Sulfiredoxin poses a problem of mixed chemistry. The site combines a patch of aliphatic and aromatic side chains with a glycine-rich loop and the start of a helix, where backbone groups lie exposed near an arginine. A binder has to cover the oily surface while replacing the water that it strips from the polar one.

The target sequence: MANKKTEDTSTSIHSGHIQDVHTMPMKYLIRPFPSELDQNKVKSLMETLEDKELESSVPPIDVLWIKGREGGDYFYSFGGCHRYEAHKVLSRENIKVKLVRGNQEMLRTYLGASTPNLK

The starting design, a 68-residue minibinder: MKRLTESQLEFIRIFAYNADDAGELLRFLRRFSPEDVRLARSEIEEGILREVPRGEARQYFKVLRRYQ

Folding the sequences together gives this model.
Amino acid sequence: MANKKTEDTSTSIHSGHIQDVHTMPMKYLIRPFPSELDQNKVKSLMETLEDKELESSVPPIDVLWIKGREGGDYFYSFGGCHRYEAHKVLSRENIKVKLVRGNQEMLRTYLGASTPNLK
Amino acid sequence: MKRLTESQLEFIRIFAYNADDAGELLRFLRRFSPEDVRLARSEIEEGILREVPRGEARQYFKVLRRYQ
């Protein structure tokens, strides 16, 4: 019910080659490593996010969506560090994401021996 | 010899150009062997040309020169 009235969110997955873009609570994003930030870029993105005419120009971040062994959903965020930080400093509950289906093998490529056993 | 599966290579390709700047790209790519990055390099370059503004792309390509 919550997103029934989402104006610009398209559910079409046909002929337009529409990206699988969603709005997602930031609390579900897992970022396993600290970021190195350019504070001028964070500030610029915060200004863009607060401008109602420009906010939609901020691209969604790519998020790796993994189903665990027991059906849990895990959403890993790699990259997009300034976009993520700008939302966090502004205390935004949600962020636009582009979901990329993945698996534990892809995650292990990045995390190596630190890869958790996802349930 | 070390090798990655096709899924692992695809992961590198997809997430490399999600970086917000060349520094983030470098930090992402440094976690993989140079050989693995080279296997994905053409796709990463194509993503940069498609997704990164022209004024910024030079610094991204500078990162990729490490992997020729």
């Amino acid at each position: 019910m919550a997103n029934k009235k989402t104006e610009d969110t398209s559910t079409s997955i046909h002929s337009g080659h529409i990206q699988d873009v969603h709005t997602m609570p930031m609390k579900y994003l897992i970022r396993p490593f600290p970021s190195e930030l350019d504070q001028n870029k964070v500030k610029s993105l915060m200004e863009t996010l607060e401008d109602k005419e420009l906010e939609s120009s901020v691209p969604p971040i790519d998020v790796l969506w993994i189903k665990g062994r027991e059906g849990g959903d895990y959403f890993y965020s790699f990259g997009g560090c300034h976009r993520y930080e700008a939302h966090k400093v502004l205390s935004r509950e949600n962020i636009k994401v582009k979901l990329v289906r993945g698996n534990q093998e892809m995650l292990r490529t990045y995390l190596g021996a630190s890869t958790p056993n996802l349930k | 010899m070390k090798r990655l599966t096709e899924s692992q290579l695809e992961f590198i390709r997809i997430f490399a150009y999600n970086a917000d700047d060349a520094g983030e790209l470098l930090r992402f790519l440094r976690r993989f062997s140079p050989e693995d990055v080279r296997l994905a390099r053409s796709e990463i370059e194509e993503g940069i040309l498609r997704e990164v503004p022209r004024g910024e792309a030079r610094q991204y390509f500078k990162v990729l020169r490490r992997y020729q």

All structures and outcomes here are computed predictions, not experimental measurements. Each mutant is made from, and compared with, the best design so far, called the parent sequence.

## R27F and R31K

In the binder's second helix, Arg27 forms a salt bridge and a hydrogen bond with target Glu36, while Arg31 lies against target Phe33 and Tyr110 and hydrogen-bonds to the latter's backbone. The double mutant's affinity is estimated to be far lower than that of the parent sequence, which stays. No reliable binding arrangement emerges. Phenylalanine cannot form a salt bridge and lysine lacks arginine's flat guanidinium group, so either could be responsible.

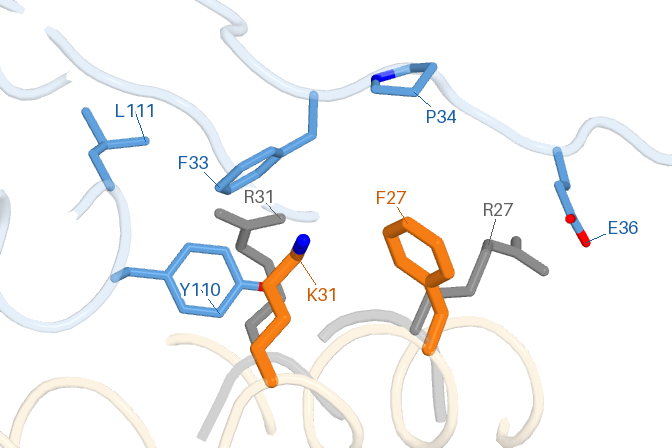
R27F and R31K, with old side chains in gray, new ones in orange, and target residues including Phe33, Glu36 and Tyr110 in blue. The close-ups each come from a single predicted structure, whose polar contacts are dashed; the text goes by what most predictions agree on, which may be fewer bonds.

## E24Q

Binder Glu24, in the same helix, hydrogen-bonds to the backbone of target Gly80 and Cys81. E24Q is predicted to leave the binder binding less tightly, and is dropped. The mutant cannot be placed with confidence. Glutamine keeps the shape but loses the charge, suggesting that this loop prefers a carboxylate, a strong acceptor for backbone NH groups.

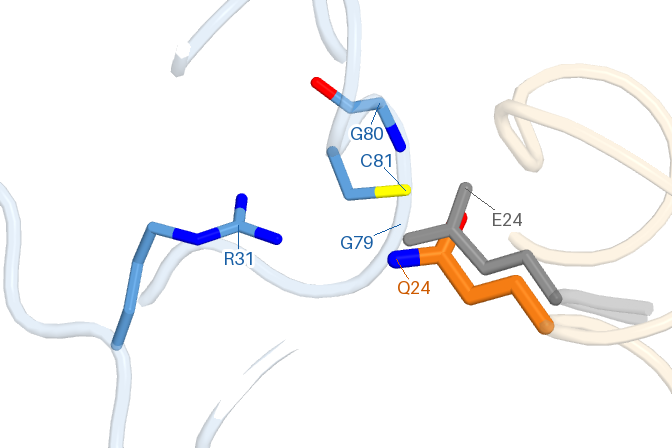
E24Q, laid onto the parent's pose, beside target Arg31, Gly79, Gly80 and Cys81.

## Y17L and F61L

Neither Tyr17, in the binder's first helix, nor Phe61, in its fourth, touches the target consistently. With both mutations in place, the target is predicted to be engaged far better, and this mutant becomes the parent sequence. The leucines make no lasting contact either. Binder Ile14 gains contact with target Asp62, and binder Arg27 loses its hydrogen bond to target Glu36. These small changes do not explain the gain, which may come from the binder's own packing.

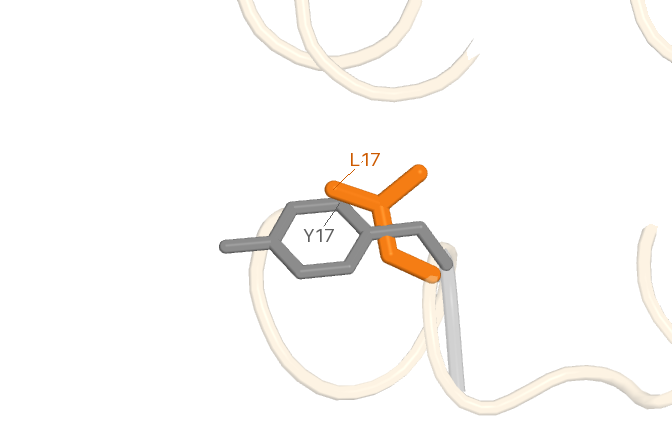
Y17L, with no target residue close enough to be drawn.

## F15L and E56L

Phe15, in the binder's first helix, nestles among target Asp62, Val63, Leu64, Phe78 and Val100. Binder Glu56, in the fourth helix, only grazes target Lys41. With F15L and E56L, the binder's modelled hold loosens greatly, and both are discarded. No dependable pose is found. Leucine may underfill the ring's hydrophobic seat, although E56L could contribute.

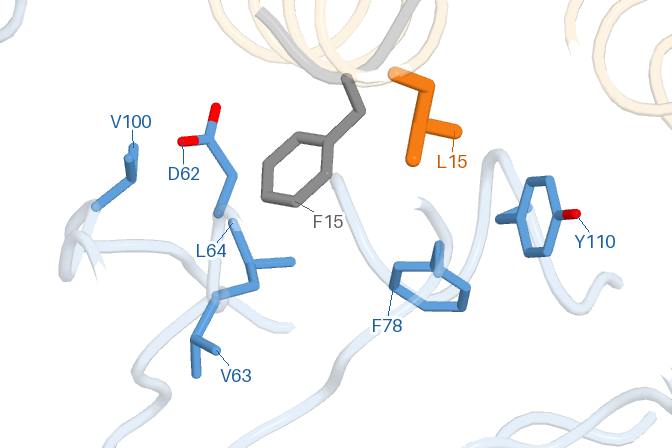
F15L among target Asp62, Val63, Leu64, Phe78 and Val100.

## R27I and R31D

Binder Arg27 still pairs with target Glu36, and binder Arg31 still meets target Phe33 and Tyr110. The prediction for R27I with R31D is strongly affinity-reducing, so the arginines stay. The mutant has no trustworthy pose. Both replacements are short and neither is positive, which plausibly costs the salt bridge and the reach to the aromatic rings.

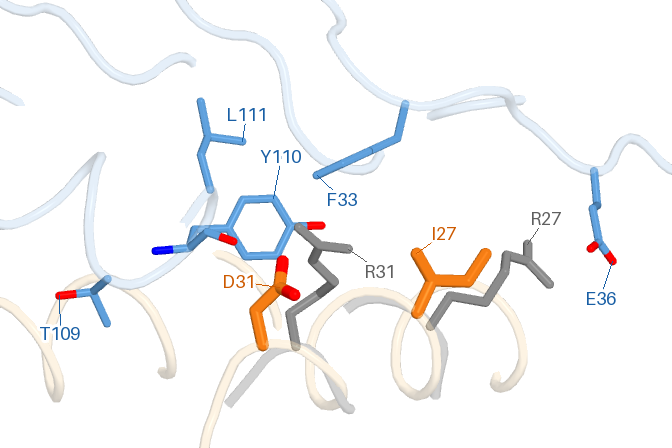
R27I and R31D, laid onto the parent's pose, near target Phe33, Glu36 and Tyr110.

## F32I

Binder Phe32, in the loop after the second helix, rests on target Thr109 and Tyr110. F32I is a predicted improvement and joins the parent sequence. Isoleucine keeps only the Tyr110 contact. Elsewhere, binder Thr5 gains a hydrogen bond to target Glu105 and binder Ser7 reaches target Met106, while hydrogen bonds from binder Gln8 to target Thr109 and binder Arg31 to target Tyr110 disappear. The smaller side chain may let the first helix settle differently.

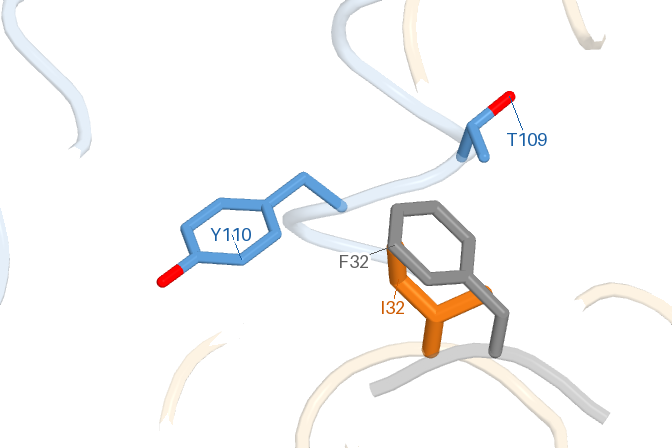
F32I beside target Thr109 and Tyr110.

## I32F and E51L

Binder Ile32 touches target Tyr110, whereas Glu51, in the binder's third helix, has no regular partner on the target. This mutant's affinity is estimated to be far below that of the parent sequence, and it is set aside. No convincing pose remains. Restoring phenylalanine undoes the previous gain, but earlier designs docked with that ring present, so the contacts do not explain a drop this large.

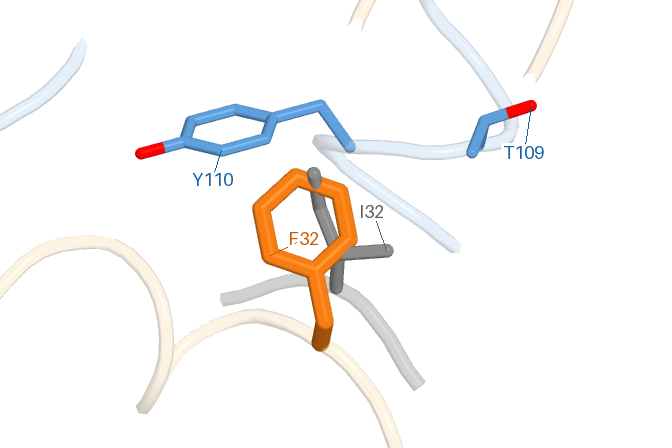
I32F next to target Thr109 and Tyr110.

## D20S and F28L

Asp20, in the loop between the binder's first two helices, hydrogen-bonds to the backbone of target Cys81, His82 and Arg83 and forms a salt bridge with Arg83. Binder Phe28, in the second helix, leans on target Tyr110. Together, D20S and F28L probably leave the binder binding far less tightly, and neither is kept. The predicted placement is unreliable. The first turn of a helix offers unpaired NH groups that suit an anion, so losing aspartate is a likely cause, though the lost ring may matter too.

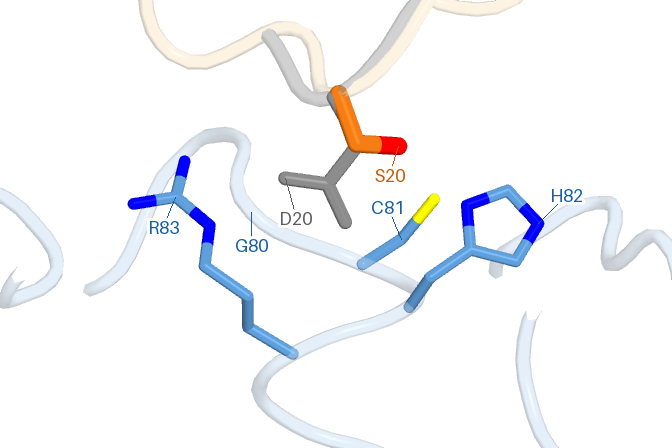
D20S, laid onto the parent's pose, at target Gly80, Cys81, His82 and Arg83.

## N18Y

Asn18, at the end of the binder's first helix, hydrogen-bonds to target Arg83 and to the backbone of target Asp62, Phe78 and Gly80. With N18Y in place, the target is predicted to be engaged far worse, so the parent sequence stands. The mutant finds no well-defined position. Tyrosine is probably too bulky for this tight polar niche.

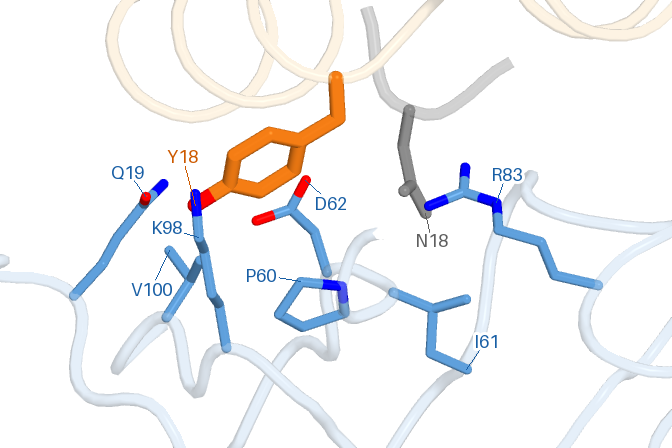
N18Y, laid onto the parent's pose, near target Pro60, Ile61, Asp62 and Arg83.

## N18D and E51L

Binder Asn18 again starts with its hydrogen-bond network, and binder Glu51 without a steady partner. With N18D and E51L, the computed hold tightens, and both enter the parent sequence. Asp18 forms a salt bridge with target Arg83 and keeps the bonds to the target's Asp62 and Gly80 backbone, though not to Phe78. Leu51 brushes target Lys4 and Lys5. Binder Ala19, Phe28 and Glu56 gain contacts with target Lys4, Phe78 and Met1, respectively.

The new salt bridge plausibly outweighs repulsion from nearby target Asp62, but neither mutation is tested alone. E51L, part of an earlier losing pair, is evidently tolerable here.

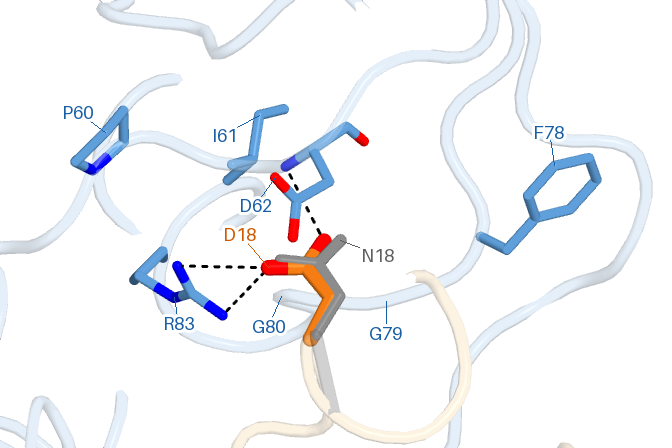
N18D among target Ile61, Asp62, Gly79, Gly80 and Arg83.

## R54P and A57R

Arg54 and Ala57, in the binder's fourth helix, have no persistent target contacts. R54P with A57R is predicted to be roughly affinity-neutral, and the parent sequence is retained. The new residues also stay clear of the target, which probably explains why such different chemistry matters so little.

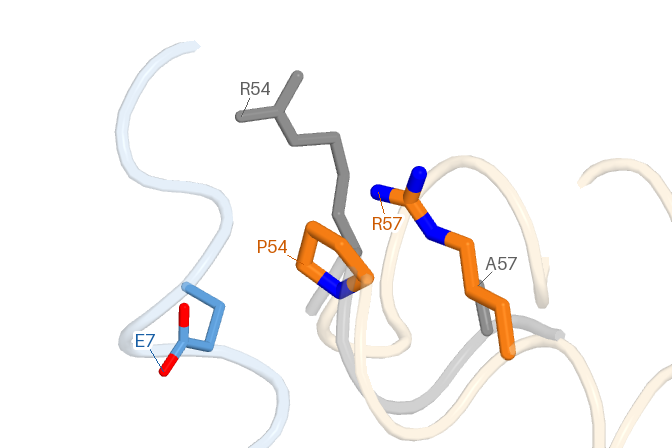
R54P and A57R, with target Glu7.

## F15L and D21E

Binder Phe15 occupies its hydrophobic seat, and Asp21, in the binder's first connecting loop, forms a salt bridge with target Lys41. F15L with D21E is predicted to be a severe impairment and is not adopted. No credible complex results. D21E preserves the charge, and F15L has now accompanied two large losses, so suspicion falls on the missing ring. The longer acid could still play a part.

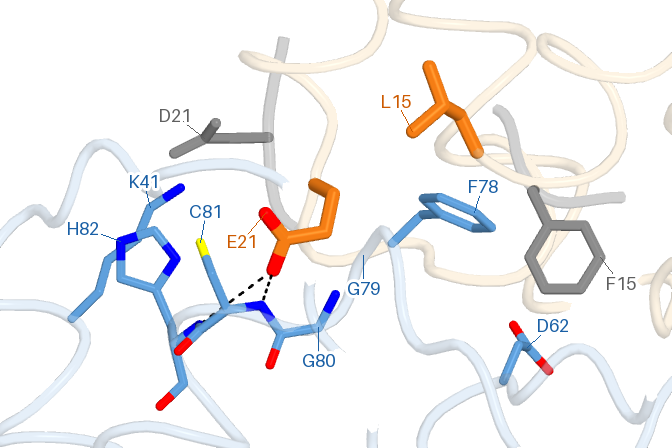
F15L and D21E, with target residues including Lys41, Asp62 and Phe78.

## F15I and R31L

Binder Phe15 covers the patch around target Leu64 and Phe78, while binder Arg31 lies along target Phe33 and Tyr110. The affinity of this mutant is estimated to be much lower than that of the parent sequence, which is kept. Its docking is again uncertain. Both mutations substitute a compact aliphatic group for a larger, flat-ended one, suggesting that hydrophobicity alone is insufficient at one or both positions.

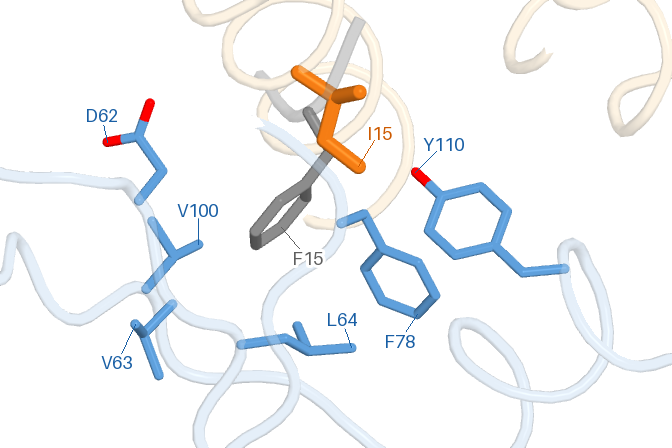
F15I among target Asp62, Val63, Leu64, Phe78 and Val100.

## L51F and E56P

Binder Leu51 skims target Lys4 and Lys5, and binder Glu56 touches target Met1. L51F and E56P probably leave the binder binding about as tightly, so the parent sequence is unchanged. Phe51 just reaches target Asn3, Pro56 has no stable contact, and binder Ala19 loses its bond to target Lys4. The target's N-terminal tail is likely flexible, and contacts with it seem to count for little.

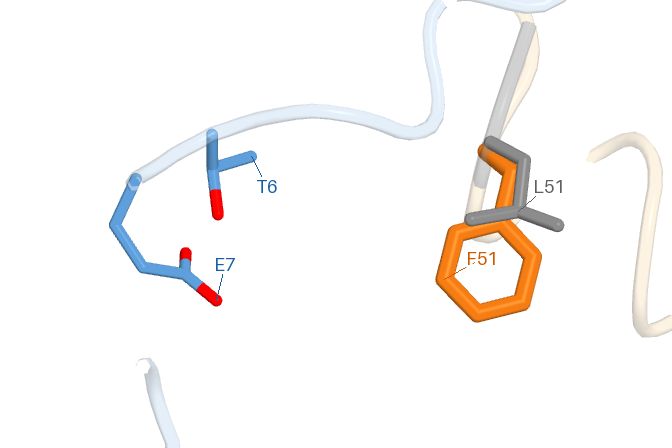
L51F near target Thr6 and Glu7.

## D20T

Binder Asp20 caps the target helix at Cys81, His82 and Arg83 and pairs with the arginine's charge. With D20T in place, the modelled engagement is far worse, and the mutation is rejected. No pose is well supported. This time the position changes alone, and the result agrees with the serine mutant: a neutral hydroxyl apparently cannot replace the carboxylate.

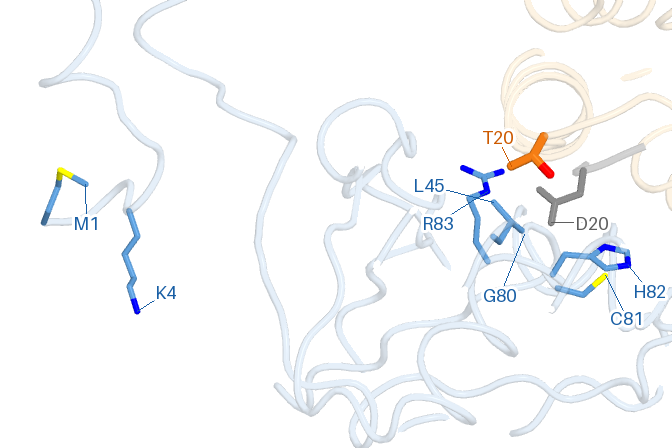
D20T at target Gly80, Cys81, His82 and Arg83.

## D18T and E24N

Binder Asp18 pairs with target Arg83. Binder Glu24 bonds to the backbone of target Gly80 and Cys81 and now also pairs with the target's Arg31. With D18T and E24N, the predicted hold loosens sharply, and the parent sequence stays. The binder shifts, leaving Thr18 with only a contact to target Asp62 and a backbone bond to target Gly80. Asn24 turns to the backbone of target Glu36, and binder Asp20 loses its bond to the target's Arg83 backbone. Removing both charges probably unravels the network around the loop.

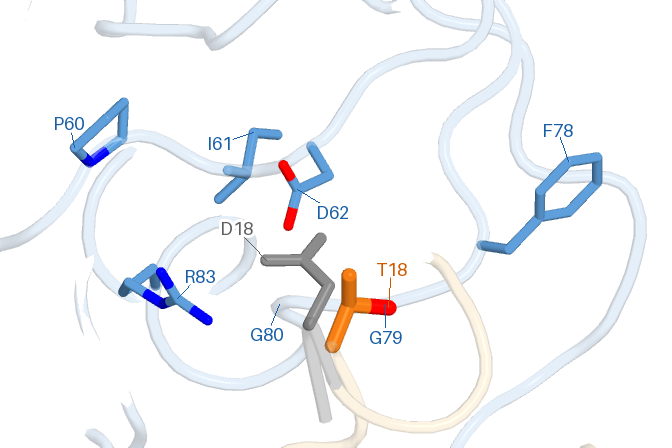
D18T among target Asp62, Gly79, Gly80 and Arg83.

## What the target wants

The best design carries Y17L, N18D, F32I, E51L and F61L. It is predicted to bind far better than the starting design, with a confidently modelled interface.

Its sequence: MKRLTESQLEFIRIFALDADDAGELLRFLRRISPEDVRLARSEIEEGILRLVPRGEARQYLKVLRRYQ

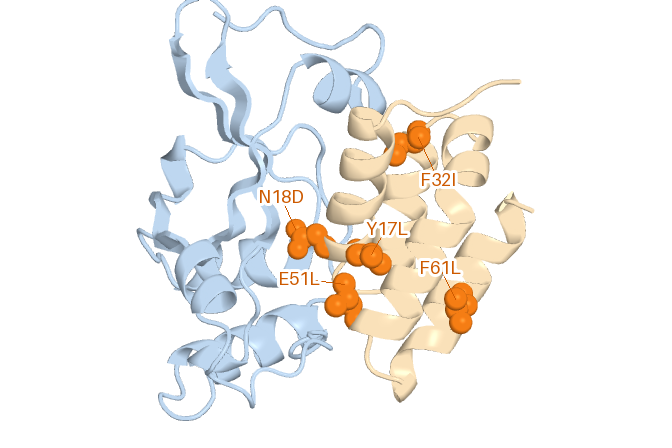
The final complex, with the target in pale blue, the binder in pale orange and side chains that differ from the start as orange spheres.

The predictions favor a cluster of binder carboxylates around the target's Gly79 to Arg83 segment. Asp20 and Glu24 have the clearest support, since each suffers when replaced alone by a neutral residue. Position 18 suits a small polar side chain, with aspartate in the best design.

Beside this cluster, the predictions favor an aromatic ring at binder position 15, over target Leu64, Phe78 and Val100, although it is never changed alone. Binder Phe11, which is untested, and Phe28 extend the cover toward target Tyr110. Binder Arg27 and Arg31 appear worth keeping for target Glu36 and the Phe33 and Tyr110 rings, again on evidence from paired mutations. Binder position 32 does better with isoleucine than phenylalanine, and the leucine pair at 17 and 61 helps without steady target contact.

The changes to avoid are neutralizing the acid cluster, crowding position 18, and trading Phe15 or the two arginines for smaller side chains. Binder positions 51, 54, 56 and 57 appear to offer more freedom, but little predicted gain.